# Tuning a minibinder against a PROP1-like PPR domain-containing protein

The target, from a fabid plant protein and possibly just one domain of it: MAMASSANKKKPKNNQTPESQFSCNLNFYSKSKDLHSAISLYDTALSQSTRLNQHHFNTLLYLCSISLNDPSTKDLSLRYGFRVFDHMVSNGIKTQ

The starting 90-residue minibinder: GLKKELIELLKKLAKKDPKVEKLYKIFIKSEENNDDVIDTIIMALVIVVRYIHPDVAEEFVELAEKFFKGDEDSKREIIKKMEKIVDSMQ

Modelled complex:
């Protein structure tokens, strides 16, 4: 989808905290079913040690789960689905 | 509750694969009655089913989509359908 088409959709850009900006961008990519951008966003958050909450994990897992039916994203969805599960365990489930 | 029913499905799948067994062990430690955890387990089941048995994965995804839209009674019926699919994977 071209950048002009993205301008017809609500902009996800928000200059709040890194966590809030991550949430906005992730939600936008989830709605647009853009697994590659969501994964890039996730990898950046990992490199920056951004704290994720259960909503973030669920949004990532949802996007992976709906991307499993497309052969072009199936392997990536499986790989990152399991990666998010591991992250969630080390970070989220025990503290809930 | 719904969490226990879903964890039982994951347990059945865990017998088939070590990666799934690792996931199962993670979720059995959670005693959360949080809806977010229940949704997480559903998405885990979808991913696991695609991983183990891709031929039934599309049916499982459809059930998961209905689960997320459903009320409590619908969710229990959907879990029963998921159980039938998991049991048929033997």

The site was a largely helical, hydrophobic surface, including target Leu61, Tyr62, Leu68, Phe82 and Phe85, with polar Gln54 and Asn58 alongside. The binder laid helix 3 across it, supported by helix 2. All structures and binding effects here were computed, and none were measured. Each design was built on the current lead, initially the starting sequence, and mutated positions always belong to the binder.

## Met43Trp/Ile47Val

In helix 3, Met43 lay against target Asn58, Leu61 and Tyr62, and Ile47 against target Leu68 and Phe85. With these mutations, the current lead was predicted to remain by far the better binder. No reliable pose emerged. Enlarging one central side chain while shortening another may have spoiled the fit.

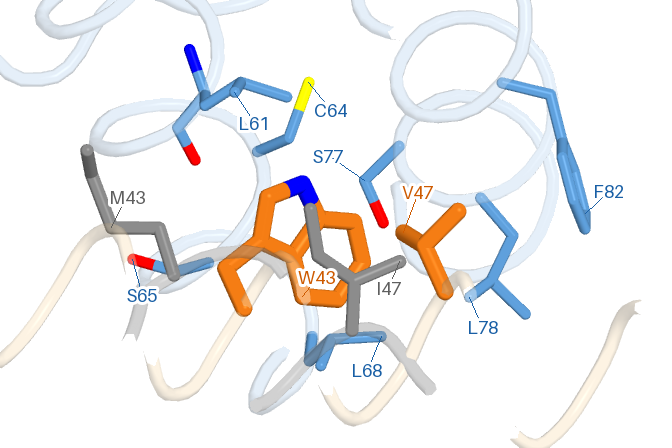
Met43Trp/Ile47Val near target Leu61, Leu68 and Phe82, with old side chains gray, new ones orange and target residues blue. Throughout, dashed lines are the polar contacts of just the one model drawn; the text goes by what most predictions agree on, which may be fewer bonds.

## Lys19Tyr/Ile47Val

Here Ile47Val was paired with a mutation at Lys19, which grazed target Phe82 from helix 2. Affinity was estimated to be far below the current lead's. Tyr19 reached target Leu78 and Phe82, but the pose shifted, and Val47 exchanged target Phe85 for other neighbours. New contacts apparently did not compensate for the rearrangement.

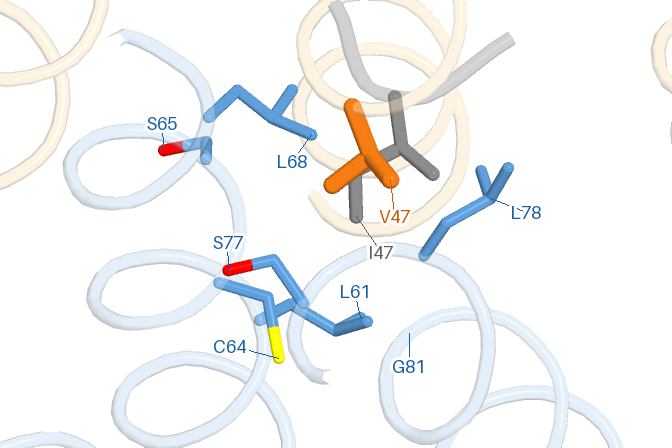
Ile47Val beside target Cys64, Ser65, Leu68 and Leu78.

## Leu23Ala/Arg50Ala

Leu23, in helix 2, rested on target Phe85, while Arg50, in helix 3, touched target Leu68 and hydrogen-bonded to target Asn69. Following these mutations, the modelled complex was less stable. Both alanines kept their hydrophobic partners, but the hydrogen bond vanished and less surface was probably buried.

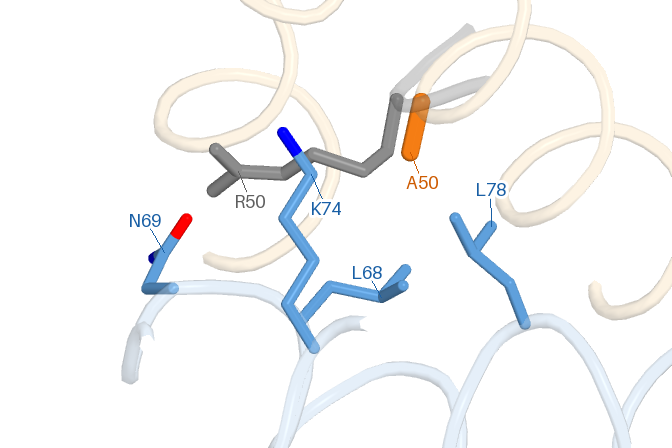
Arg50Ala beside target Leu68, Asn69 and Lys74.

## Arg50Gln

Arg50, beside target Leu68 and Asn69, was next mutated alone. With the current lead as baseline, this raised predicted affinity, and the design became the lead. Gln50 gave up the hydrogen bond but lay against target Leu68, Lys74 and Leu78. Removing a positive charge near that lysine probably relieved repulsion.

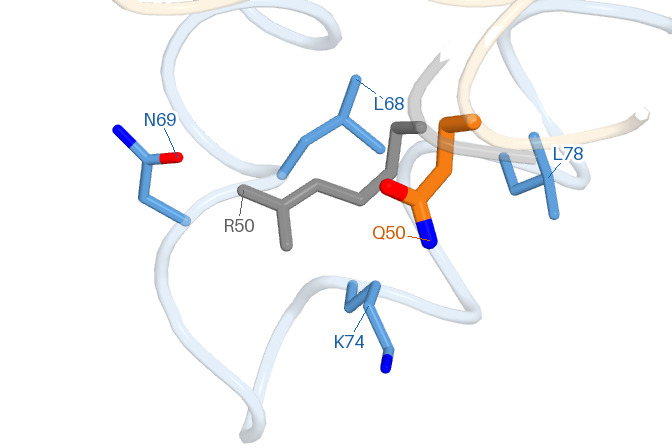
Arg50Gln with target Leu68, Asn69, Lys74 and Leu78.

## Leu23Lys

This mutation put a charge where Leu23 covered target Phe85. The current lead was expected to outperform the variant by a wide margin. No dependable pose was found, plausibly because lysine is costly to bury in a hydrophobic contact.

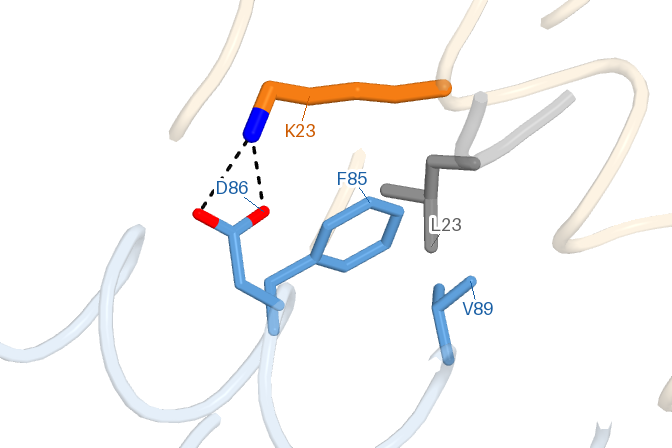
Leu23Lys near target Phe85, Asp86 and Val89.

## Val48Phe/Glu65Gly

Val48, in helix 3, brushed target Phe82, and Glu65, in helix 4, had no consistent partner. The variant's estimated affinity was much lower than the current lead's. Its placement was uncertain. Phenylalanine may have crowded the interface, or glycine may have loosened helix 4.

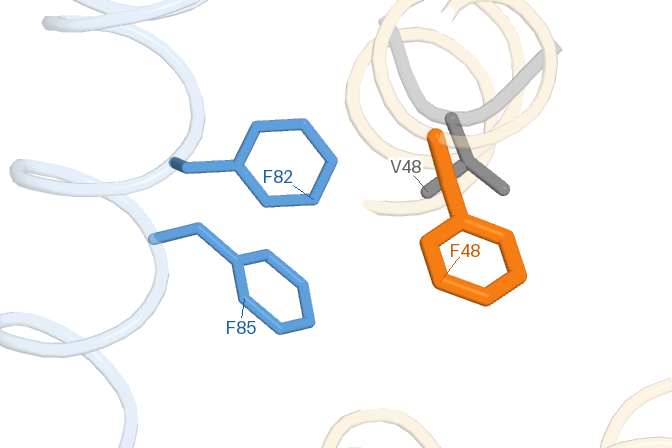
Val48Phe near target Phe82 and Phe85.

## Glu32Met/Val46His

Loop residue Glu32 touched target Thr95, and Val46, in helix 3, touched target Ser65. After these mutations, the computed complex was far less stable. Met32 only skimmed target Gln54, while His46 met target Ser65 and Leu68. Partly burying a polar ring could have been costly, though the loop mutation may also have mattered.

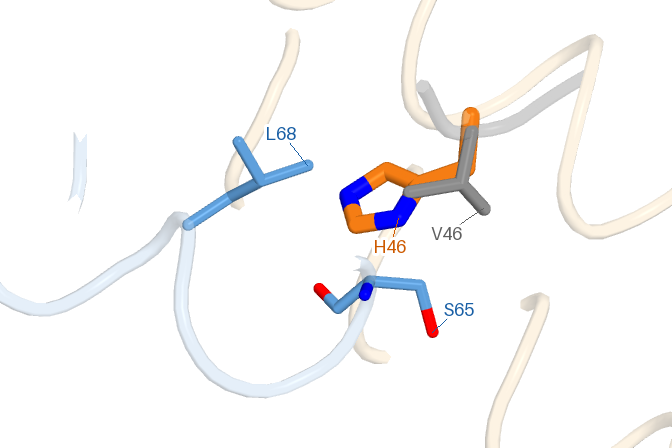
Val46His beside target Ser65 and Leu68.

## Val61Ile

Val61, in helix 4, made glancing contact with target Ser65 and Asn69. Relative to the current lead, isoleucine lowered predicted affinity. It settled against target Asn69, but binder Asp36 and Met43 lost their contacts with target Asn58. The extra bulk may have nudged helix 3 out of position.

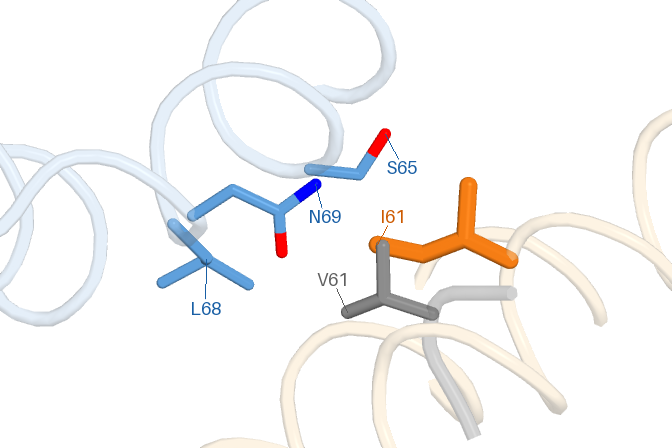
Val61Ile with target Ser65, Leu68 and Asn69.

## Ser30Ala/Met43Lys

Loop residue Ser30 scarcely reached target Ile93 and Thr95, whereas Met43 sat on target Asn58, Leu61 and Tyr62. The current lead was predicted to stay much the stronger binder. The variant had no trustworthy pose. A charge at the hydrophobic centre was the likelier cause, although it was not tested alone.

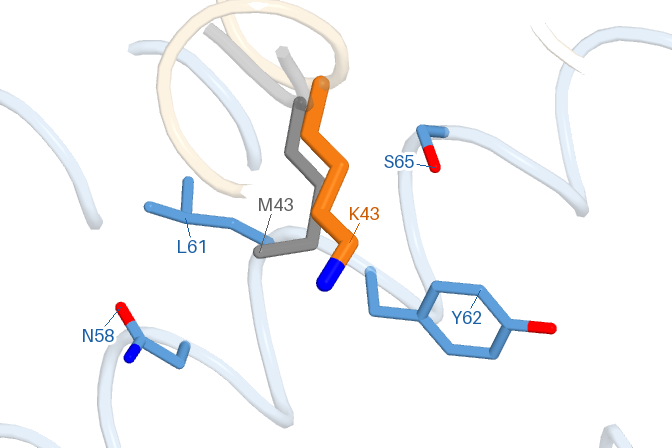
Met43Lys near target Asn58, Leu61 and Tyr62.

## Leu23Ala/Phe27Val

In helix 2, Leu23 contacted target Phe85 and Phe27 lightly touched target Met88. Affinity was estimated to fall below the current lead's. Ala23 still met target Phe85, but Val27 had no regular partner. Shrinking both side chains probably thinned the hydrophobic cover on this flank.

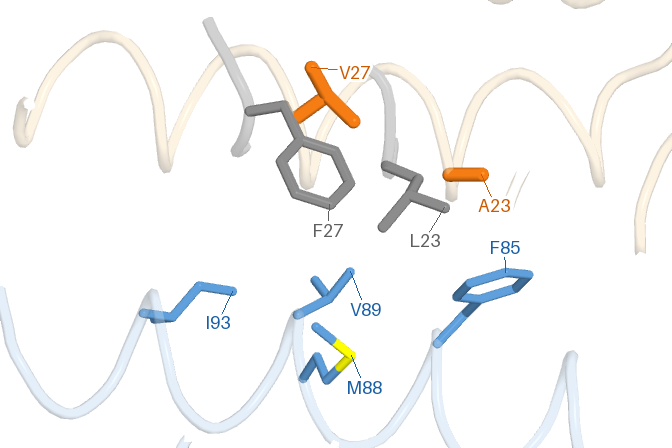
Leu23Ala/Phe27Val near target Phe85, Met88 and Val89.

## Lys19Ala/Val61Leu

Lys19 leaned on target Phe82 in the current lead, and Val61 grazed target Ser65 and Asn69. Following these mutations, predicted complex stability dropped sharply. Without a reliable pose, lost packing at position 19 could not be distinguished from crowding at 61.

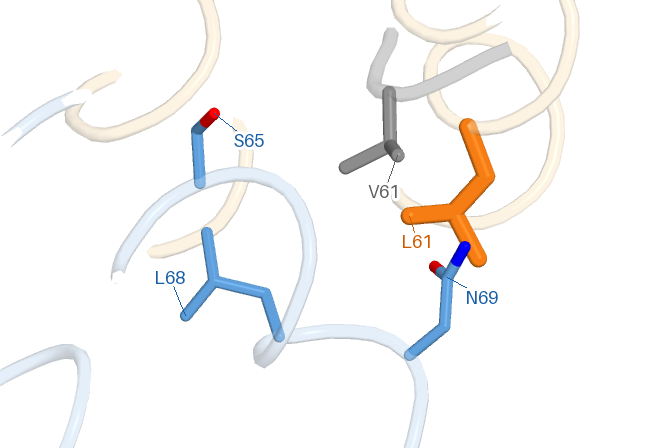
Val61Leu laid onto the earlier design's pose, near target Ser65, Leu68 and Asn69.

## Ala44Trp

Ala44, in helix 3, faced target Phe85. Against the current lead, tryptophan reduced computed affinity. It reached target Phe82 as well as Phe85, but binder Lys19 and Ile47 lost their respective contacts with those rings. The large indole seemed to displace existing packing.

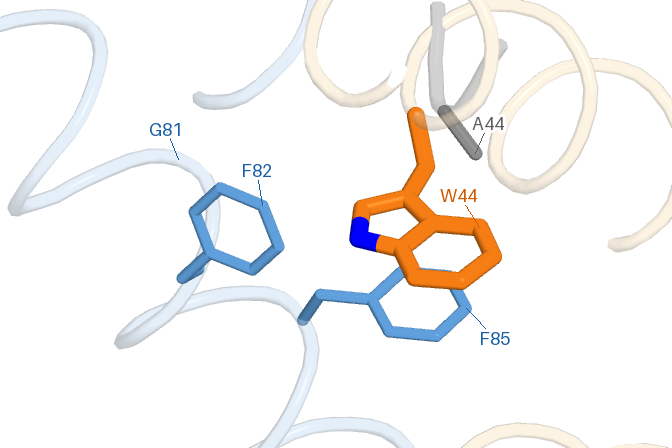
Ala44Trp with target Gly81, Phe82 and Phe85.

## Tyr51Phe

This mutation removed the hydroxyl from Tyr51, which met target Phe82 from helix 3. The current lead was expected to bind far better than the variant. Phe51 touched target Leu78 and Phe82, while contacts with target Asn58 and Phe85 were lost elsewhere. The hydroxyl had no identified target partner, so the size of the penalty remained unexplained.

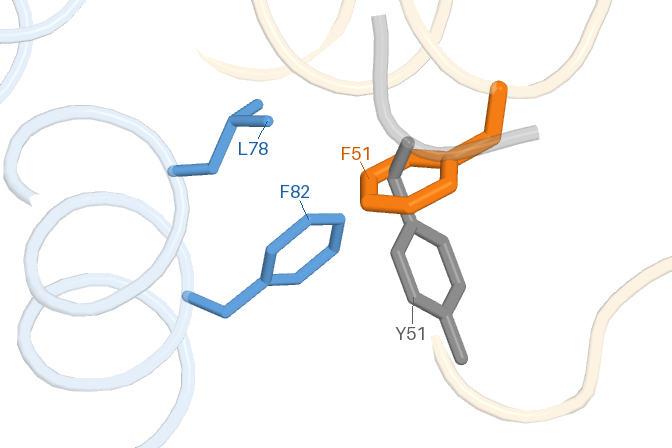
Tyr51Phe beside target Leu78 and Phe82.

## Leu23Gln/Glu32Gln

Leu23 covered target Phe85, and Glu32 touched target Thr95. The double glutamine variant's estimated affinity was far below the current lead's. No convincing pose emerged. Together with the lysine and alanine variants, this suggested that position 23 tolerated polarity less well than shortening.

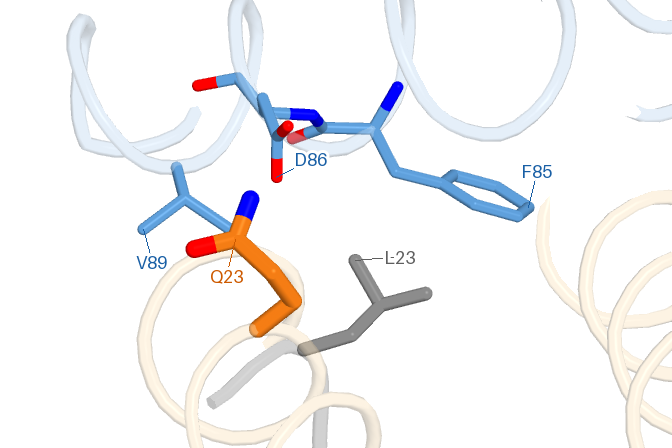
Leu23Gln laid onto the earlier design's pose, near target Phe85, Asp86 and Val89.

## Ser30Met/Gln50Glu

Ser30 lay at the fringe, near target Ile93 and Thr95, and Gln50 touched target Leu68, Lys74 and Leu78. Following these mutations, the modelled complex was more stable, and both were carried into the new lead. Glu50 formed a salt bridge with target Lys74, while Met30 only brushed target Gln54. Binder Glu65 also paired with target Lys33. Charge complementarity was the likely benefit, although neither mutation was isolated.

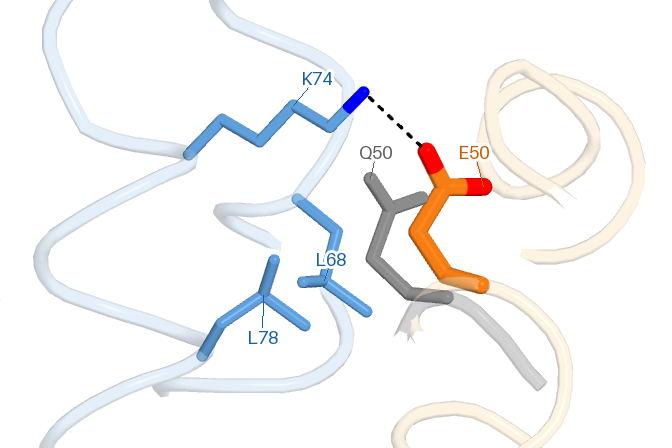
Gln50Glu with target Leu68, Lys74 and Leu78.

## Ile47Thr/Glu58Asp

Ile47 now contacted target Leu61, Ser65 and Phe85, and Glu58, in helix 4, skimmed target Asn69. With the current lead as baseline, the pair greatly lowered predicted affinity. Asp58 gained a salt bridge with target Lys74, but Thr47, now against target Phe82 and Phe85, left target Leu61 and Ser65. A peripheral charge pair probably could not replace central hydrophobic packing.

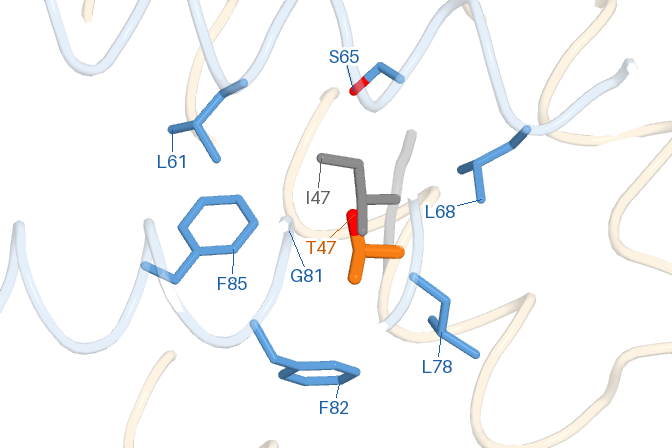
Ile47Thr among target Leu61, Ser65, Phe82 and Phe85.

## Asp36Asn/Met43Lys

Asp36, in helix 3, touched target Gln54 and shared a backbone hydrogen bond with target Asn58, which Met43 contacted along with target Leu61 and Tyr62. The current lead was predicted to remain far superior. Asn36 had no lasting contact, Lys43 lay against target Leu61 and Tyr62, and binder Thr40 lost its hydrogen bond to target Gln54. Buried charge and a weakened polar anchor may both have contributed.

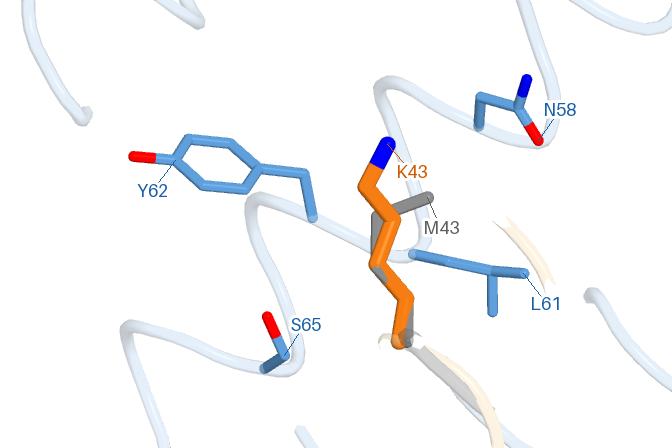
Met43Lys with target Asn58, Leu61 and Tyr62.

## Met43Phe/Val46Ile

Met43 sat on target Asn58, Leu61 and Tyr62, with Val46 nearby on target Ser65. The variant's affinity was estimated to exceed the current lead's, making it the new lead. Phe43 lay against target Leu61 and Tyr62, Ile46 kept target Ser65, and binder Ile47 regained target Leu68. Modestly larger hydrophobic side chains probably filled the interface better, with the credit belonging to the pair.

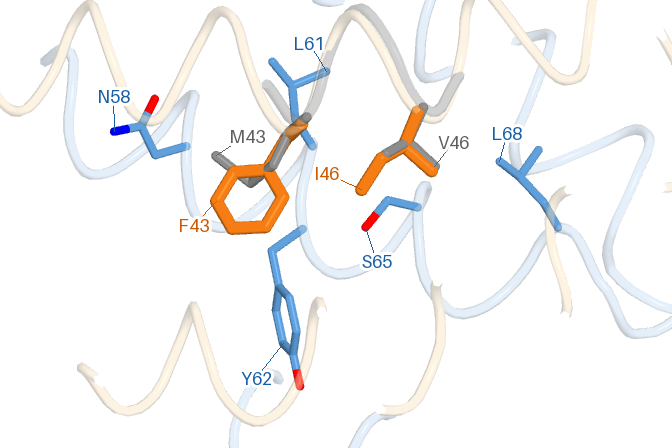
Met43Phe/Val46Ile beside target Leu61, Tyr62 and Ser65.

## Phe43His/Phe68Ala

Phe43 contacted target Leu61 and Tyr62, while Phe68, in helix 4, covered target Ser30, Thr59 and Tyr62. Following these mutations, the computed complex was about equally stable, and the current lead was retained. His43 kept both partners, and Ala68 kept only target Tyr62. A similarly sized ring seemed acceptable at 43, and a new salt bridge from binder Asp55 to target Lys74 may have offset lost packing.

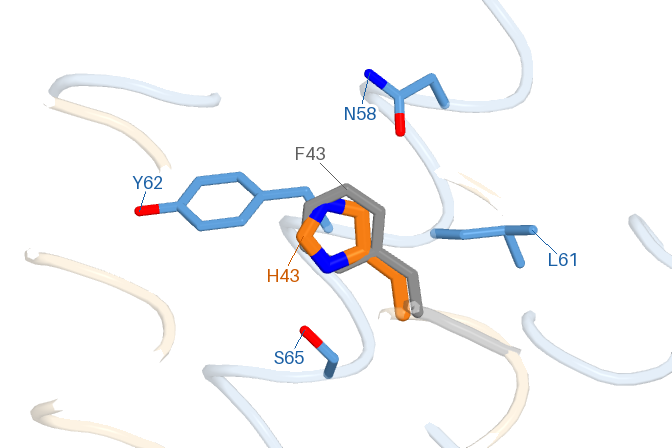
Phe43His with target Asn58, Leu61 and Tyr62.

## The best design

The best design carried Ser30Met/Met43Phe/Val46Ile/Arg50Glu. It had a confidently modelled interface and was predicted to bind far better than the start.

Its sequence: GLKKELIELLKKLAKKDPKVEKLYKIFIKMEENNDDVIDTIIFALIIVVEYIHPDVAEEFVELAEKFFKGDEDSKREIIKKMEKIVDSMQ

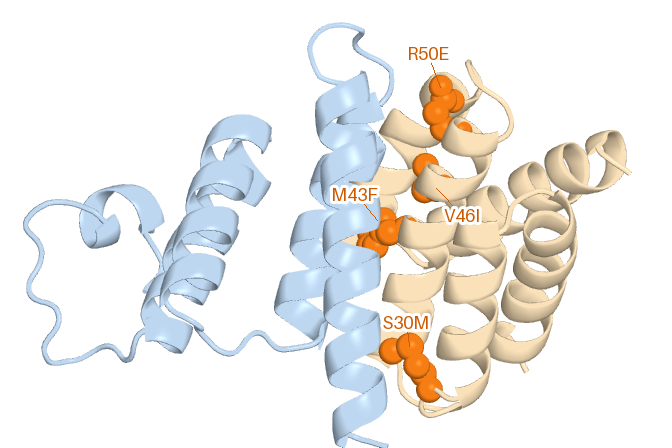
The whole final complex, with the target pale blue, the binder pale orange and side chains that differ from the start as orange spheres.

## What this target wants

The predictions favored a closely fitted hydrophobic centre on binder helix 3: a medium-sized ring at 43 against target Leu61 and Tyr62, isoleucines at 46 and 47, a small residue at 44 facing target Phe85, and tyrosine at 51 against target Phe82. On helix 2, they favored leucine at 23, also on target Phe85.

At the edges, they favored a neutral amide or, apparently better, an acid at 50 near target Lys74. The best design also kept binder Asp36 and Thr40 against target Gln54 and Asn58, and salt bridges from binder Lys22 to target Asp86 and binder Glu65 to target Lys33.

The predictions argued against polar residues at 23, tryptophan at 44, extra bulk at 61 and removing the hydroxyl at 51. Lysine or tryptophan at 43 and smaller residues at 47 also fared poorly, though only paired mutations tested them. Added contacts were no guarantee of higher predicted affinity, especially when established ones were lost.